# Mutating a nanobody against a Maribacter STAS/SEC14 domain protein

The target is a STAS/SEC14 domain-containing protein from Maribacter.

Target sequence: MPVELTPRLQKDHLKIVLTGQRTLGQEGQEGIRIWTEITRLCEASNMNQILVRSKIEGRIPPSSMFEVAEAIDKLSFGKDFKIAGVGSNQIEYANLTFFENCASRLNYKIKLFLSESEALKWLLKKSH

Starting nanobody, numbered sequentially along the chain: QVQLVESGGGSVQAGGSLRLSCAASGVIFSRYAMGWFRQAPGKQREFVAAIRRDGSGAYYADSVKGRFTITRDNAKNTMYLQMDSLKPEDTAVYYCNAFTLRRGEPLEEYWGQGTQVTVSS

Folding the sequences together gives this model.
């Protein structure tokens, strides 16, 4: 099954659950499609705080991960996106760790967590 | 009950223009974000453009930026896609999409039946 997105709007963030298996040779395109959809939903709901619980199976090549990170940067320009990621399996945790590193030089905030409760605490923490 | 009806599709030469319309009924139109998706033969359906409920912002796929313009007229319950500088790779069935996301609820989403756009060399 290809990667699918299930959204839920919360009071102060958009919750996204990702499921399915990455399509070999199309991993970057799938990632860009998913984040374009997330952006569309964020704009429609006036949200810039995003919780992503990823249950996706399969690896993503580093070059494709970088393409996704840059696409999010382009989509988030002027919107101050804050993204908390939760990996549901060891492979996806590794994918998200690499993604977090790719994104560290870009204009949006992202952090990876093993637990949804810790992700929410970080995501919803107000600055000074 | 909810109906989205596309119109304005057709055949055009490369470099030409078309204007698609999507008329909505059975909903309070101003409560829905709207968008266009397209599907070419042998390809997955892809995002083209979206517009906020009040028309205050629009978003485009990179492949159509600068060539396509999405607008809406909430008084007429109609959304538009102006397509300029058309290329053969724009050939597809274009689908109107309406959606709203309420707190705690699943995505509420509707699709039109599609309109064919064919761009020849």

Nothing here comes from a binding measurement; every structure and outcome is a computed prediction.

## Step 1: R103S

Arg103, in the binder's CDR3, rests against the target's loop residues Gln10 and Lys11. Is predicted binding better after R103S, or not?

It is not; it's far worse. The nanobody no longer finds a reliable placement on the target. Serine is probably too small to maintain the contact with this loop. The starting sequence remains the working design.

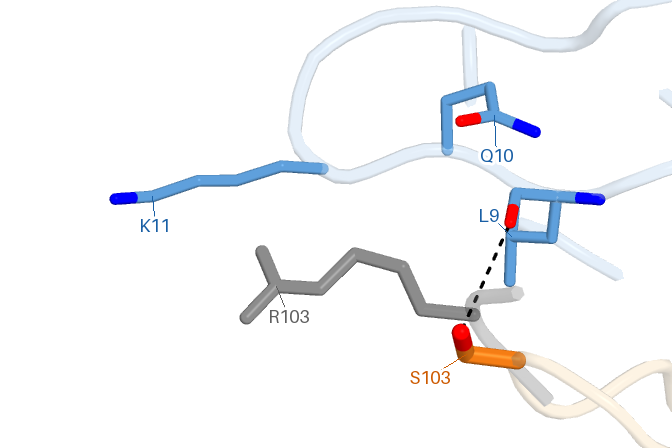
R103S beside target Leu9, Gln10 and Lys11, with the old side chain gray, the new one orange and target residues blue. Throughout, dashed lines are the polar contacts of just the one model drawn; the description keeps to bonds found in a majority of the models.

## Step 2: Y59H and G104I

The binder's Tyr59, in CDR2, touches and hydrogen-bonds to the target's helical Glu43. Gly104, in CDR3, makes a backbone-to-backbone hydrogen bond with Leu9 on a target strand. Can Y59H with G104I be expected to benefit engagement of the target?

No, the pair is predicted to be highly detrimental and is dropped. No dependable complex emerges. A branched side chain in place of glycine could disturb the backbone pairing, but the histidine may also contribute.

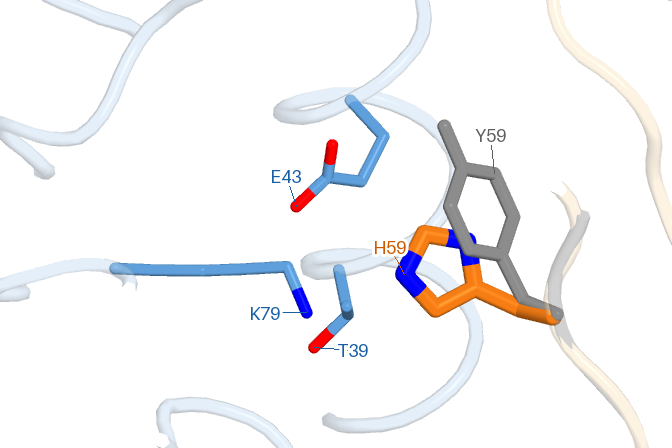
Y59H, laid onto the earlier design's pose, with target Thr39, Glu43 and Lys79.

## Step 3: R52K and L101F

The binder's Arg52, in CDR2, forms a salt bridge with target Glu43, while Leu101, in CDR3, lies against the target's strand residues Pro7 and Leu9. How does R52K with L101F look for predicted binding?

Very poor: it deteriorates sharply, and the working design stands. The binding position becomes uncertain. Lysine keeps the positive charge, so one might suspect that phenylalanine is too bulky for leucine's place, though neither mutation is tested alone.

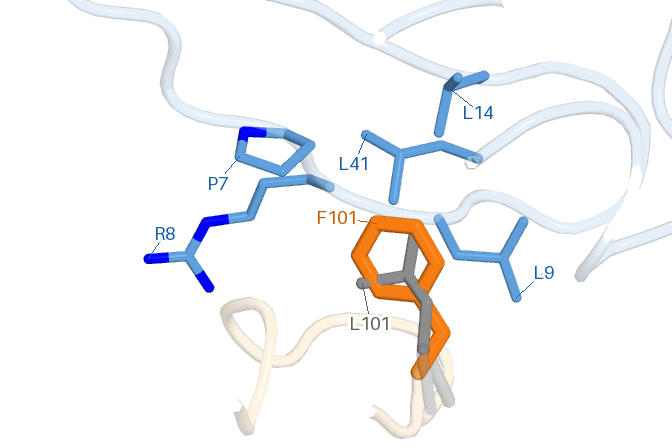
L101F among target Pro7, Arg8, Leu9, Leu14 and Leu41.

## Step 4: L101P and P106R

Binder Leu101 covers target Pro7 and Leu9, and Pro106, further along CDR3, leans on target Arg8. Is modelled binding enhanced by the L101P and P106R variant?

No, it is greatly diminished, and both are discarded. The model cannot settle on a docking arrangement. Moving a proline within the loop may reshape it, and the new arginine could be repelled by Arg8.

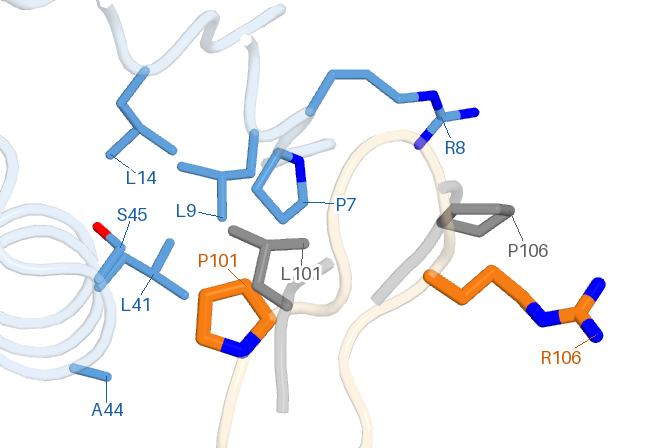
L101P and P106R with target Pro7, Arg8, Leu9, Leu14, Leu41, Ala44 and Ser45.

## Step 5: Y59L

Binder Tyr59 still has its contact and hydrogen bond with target Glu43. What does Y59L do to predicted affinity?

It raises it, and Y59L enters the working design. Leu59 gives up Glu43 and nestles against the target's helical Thr39, Arg40 and Leu75. Elsewhere, binder Ala33 meets target Ala44, and binder Arg52 adds a hydrogen bond to the backbone of Glu43. Leucine's nonpolar shape seems to fit this patch well enough to outweigh the lost tyrosine hydrogen bond.

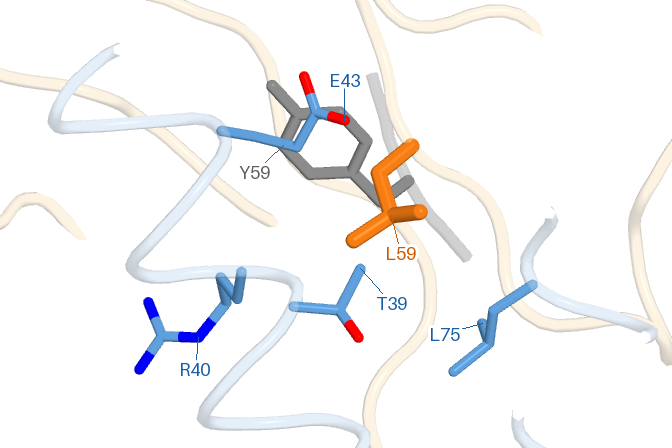
Y59L with target Thr39, Arg40, Glu43 and Leu75.

## Step 6: E109K

The binder's CDR3 residue Glu109 forms a salt bridge with target Arg40 but also sits near the like-charged Glu37. Is binding predicted to be better after E109K?

No, it's worse, so Glu109 stays. Lys109 pairs with Glu37 in place of Arg40. Binder Arg52 loses both its bonds to Glu43 and comes near the target's positive Lys79, and Leu59 loses Arg40. New contacts from binder Arg53 to the target's Ala44 backbone, and from binder Leu107 to target Pro7, do not compensate. Pairing with Arg40 apparently matters more than avoiding Glu37.

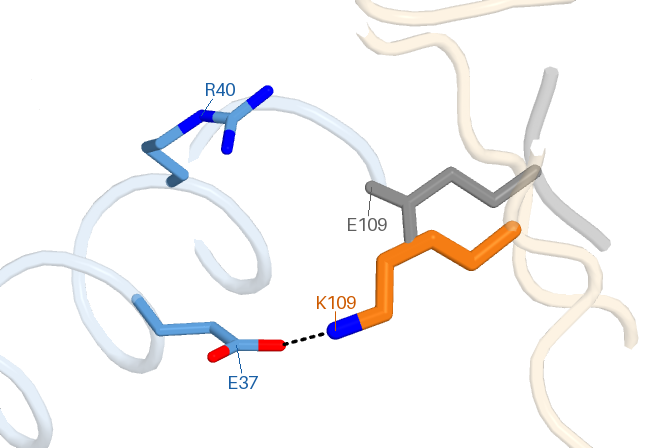
E109K with target Glu37 and Arg40.

## Step 7: L59I and L107M

Binder Leu59 contacts target Thr39, Arg40 and Leu75, while Leu107, in CDR3, only grazes Pro7, Glu37 and Leu41. Can L59I with L107M be regarded as beneficial in the model?

No, the pair is detrimental and is left behind. Met107 settles against Pro7, and Ile59 keeps Thr39 and Arg40 but loses Leu75. Isoleucine branches closer to the backbone, which may limit its reach, although methionine's share in the result is unknown.

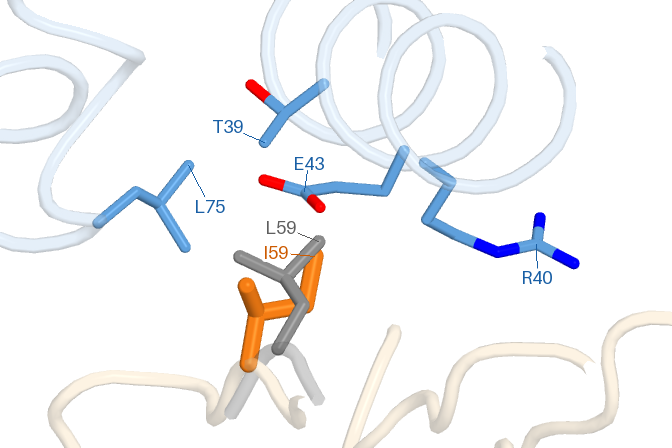
L59I with target Thr39, Arg40, Glu43 and Leu75.

## Step 8: T100I and P106E

In the binder's CDR3, Thr100 has no lasting contact with the target, and Pro106 touches target Arg8. How does T100I with P106E look for predicted binding?

Unremarkable: it is about the same, and the working design is kept. Ile100 also stays clear of the target, and Glu106 merely brushes Arg8 despite their opposite charges. Binder Leu107 gains target Pro7 while binder Ala33 loses target Ala44. These small changes may roughly cancel.

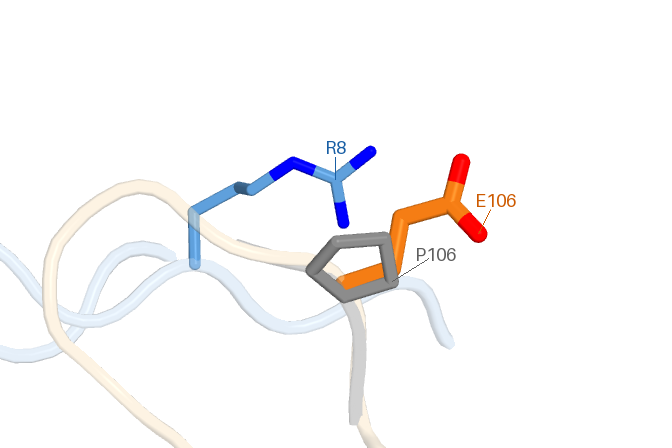
P106E beside target Arg8.

## Step 9: R102K and G104I

The binder's CDR3 residue Arg102 lightly touches target Leu9, whose backbone hydrogen-bonds to binder Gly104. Is predicted binding enhanced by the R102K and G104I variant?

No, it is much diminished, and neither mutation is kept. Lys102 retains the faint contact, but Ile104 loses the hydrogen bond and has no stable hold on the target. Both variants containing G104I fare badly, suggesting that the pairing needs glycine's small size or flexibility, though neither isolates it.

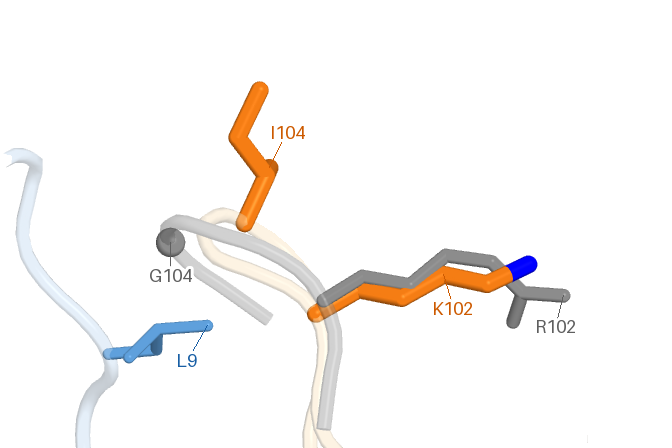
G104I and R102K beside target Leu9.

## Step 10: L59E and F99I

Binder Leu59 sits against target Thr39, Arg40 and Leu75, and Phe99, in CDR3, spans the helical Arg40, Leu41 and Ala44. What do L59E and F99I do to computed affinity?

They reduce it and are set aside. Glu59 leaves Thr39 and Arg40, touches target Leu75 and Ser76, and hydrogen-bonds to Ser76 and the backbones of Ser76 and Phe77. The smaller Ile99 misses Leu41. Binder Arg52 also loses its bonds to Glu43, and Pro106 loses Arg8. The new hydrogen bonds evidently cannot repay these losses.

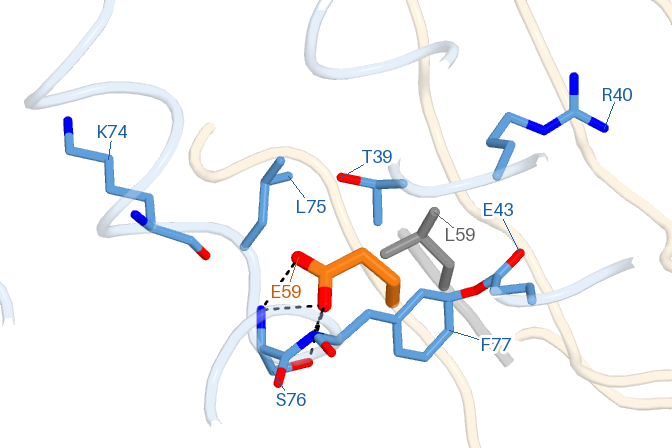
L59E with target Thr39, Arg40, Glu43, Lys74, Leu75, Ser76 and Phe77.

## Step 11: R102P and R103I

Binder Arg102 skims target Leu9, and Arg103 lies along Gln10 and Lys11. Is predicted binding better after R102P and R103I, or not?

Better, yes, and both join the working design. Pro102 still only skims Leu9, while Ile103 contacts Leu9 and Gln10. Binder Ala33 loses target Ala44. Isoleucine offers Leu9 a nonpolar surface that the serine of step 1 could not, and proline may stiffen the loop. Removing positive charge near target Lys11 could help too, but the credit cannot be divided.

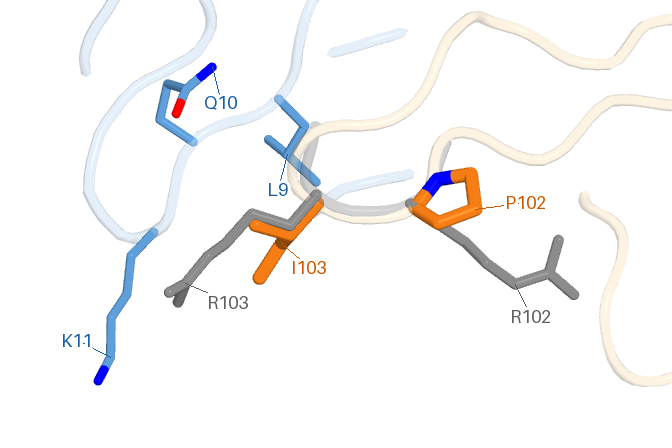
R103I and R102P with target Leu9, Gln10 and Lys11.

## Step 12: I103F and P106I

Binder Ile103 now meets target Leu9 and Gln10, and Pro106 meets Arg8. Can I103F with P106I be expected to benefit engagement?

No, the prediction is strongly detrimental, and the pair is rejected. There is no trustworthy placement from which to read contacts. The aromatic ring may fit poorly, or isoleucine at 106 may distort the loop. Losing proline is an incomplete explanation, since step 8 tolerates that.

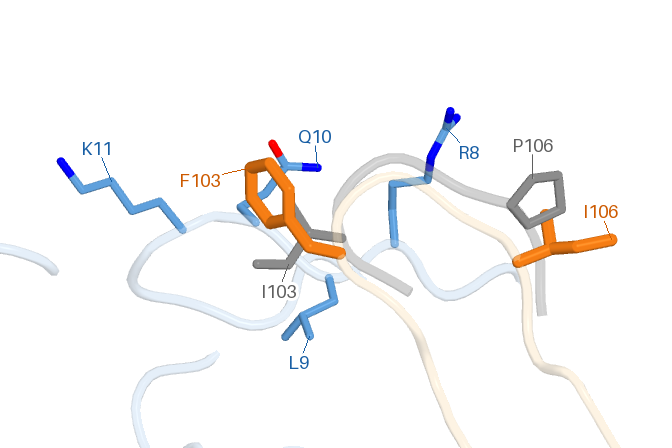
I103F and P106I with target Arg8, Leu9, Gln10 and Lys11.

## Step 13: R52E and P102N

Binder Arg52 holds target Glu43 through a salt bridge and a hydrogen bond to its backbone, while Pro102 has only a glancing contact with Leu9. How does R52E with P102N look for modelled binding?

Very poor: it deteriorates greatly, so the working design is unchanged. Glu52 puts a negative charge beside Glu43, and the nanobody shifts on the target. Asn102 keeps the glancing contact. Repulsion is the likeliest cause, though a looser CDR3 may add to it.

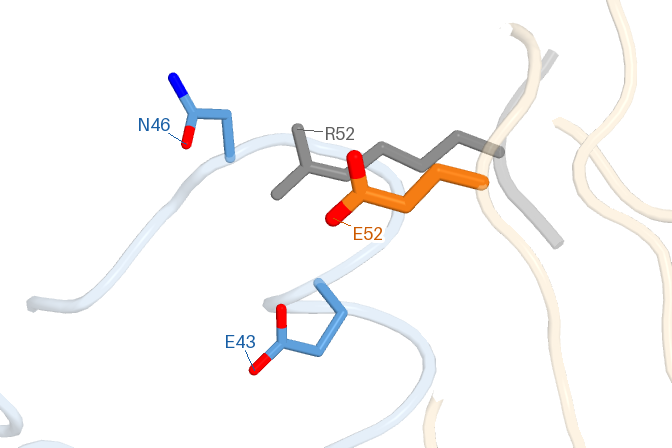
R52E with target Glu43 and Asn46.

## Step 14: N97R and L101Y

Asn97, at the base of the binder's CDR3, hydrogen-bonds to target Arg40, and Leu101 contacts Pro7 and Leu9. Is binding predicted to be enhanced by the N97R and L101Y variant?

No, it is severely diminished, and both are dropped. The complex has no well-defined arrangement. Arg97 would bring a long, positive side chain toward Arg40, and tyrosine may crowd the space that leucine fills. Either could be responsible.

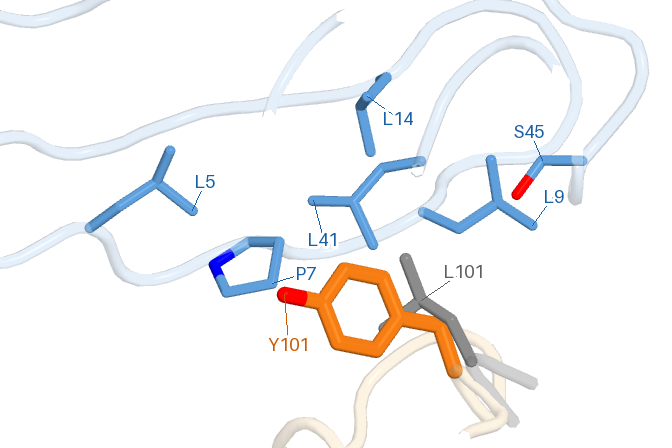
L101Y, laid onto the earlier design's pose, with target Leu5, Pro7, Leu9, Leu14, Leu41 and Ser45.

## Step 15: A50M and R52K

In the binder's CDR2, Ala50 touches target Arg40, and Arg52 bonds to the side chain and backbone of Glu43. What do A50M and R52K do to predicted affinity?

They raise it, and both are carried forward. Met50 extends across Arg40, Glu43 and Ala44. Lys52 rests against Glu43 without the salt bridge and hydrogen-bonds to the target's loop residue Asn46. Methionine plausibly fills space that alanine leaves open, although the gain belongs to the pair. Lysine's acceptability here also points toward L101F as the trouble in step 3, albeit in a different background.

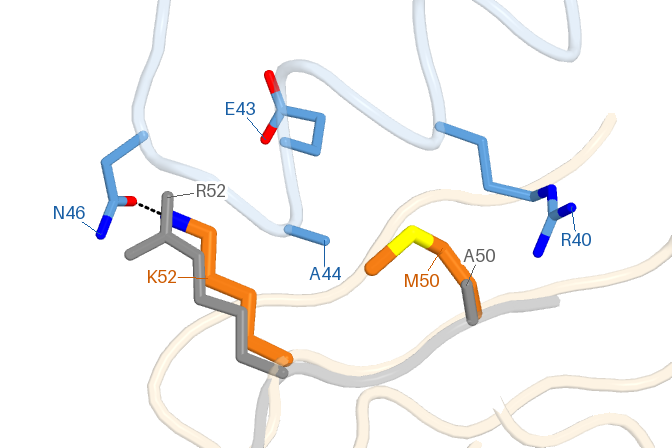
A50M and R52K with target Arg40, Glu43, Ala44 and Asn46.

## The resulting design

The best design overall carries A50M, R52K, Y59L, R102P and R103I. Its interface is modelled with confidence, and its predicted binding is far better than at the start.

Final sequence: QVQLVESGGGSVQAGGSLRLSCAASGVIFSRYAMGWFRQAPGKQREFVAMIKRDGSGALYADSVKGRFTITRDNAKNTMYLQMDSLKPEDTAVYYCNAFTLPIGEPLEEYWGQGTQVTVSS

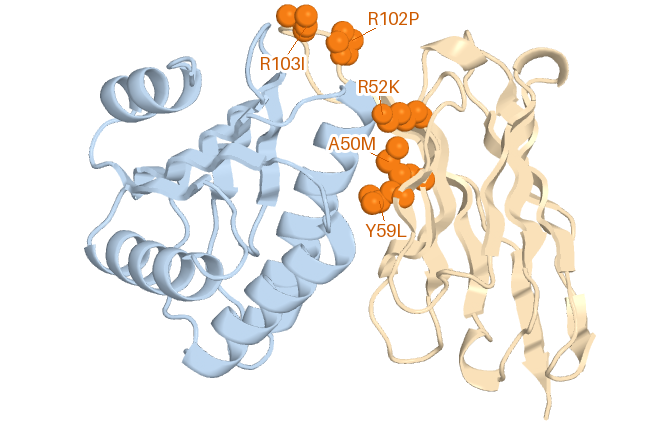
The whole final complex, with the target pale blue, the binder pale orange and side chains that differ from the start as orange spheres.

## What this target wants from a binder

The predictions favor close coverage of the helix around target Arg40. Binder Phe37, Phe47, Met50 and Phe99 surround that arginine, with Asn97 and an acidic Glu109 as polar partners. Position 59 suits leucine, which reaches target Thr39 and Leu75. Position 52 takes arginine or, alongside Met50, lysine. At the edge, binder framework residues Asp62 and Lys65 meet target Lys74, and Gln44 hydrogen-bonds to target Gln26.

Along the target's Pro7 to Gln10 stretch, the predictions favor medium-sized aliphatic side chains at binder positions 101 and 103, Pro102 together with Ile103, and Gly104 for backbone pairing with Leu9.

They disfavor lysine at 109 and serine at 103. On the weaker evidence of paired mutations, they also argue against an acid at 52 or 59, arginine at 97, a smaller side chain at 99, aromatic rings at 101 or 103, proline at 101 and a branched side chain at 104.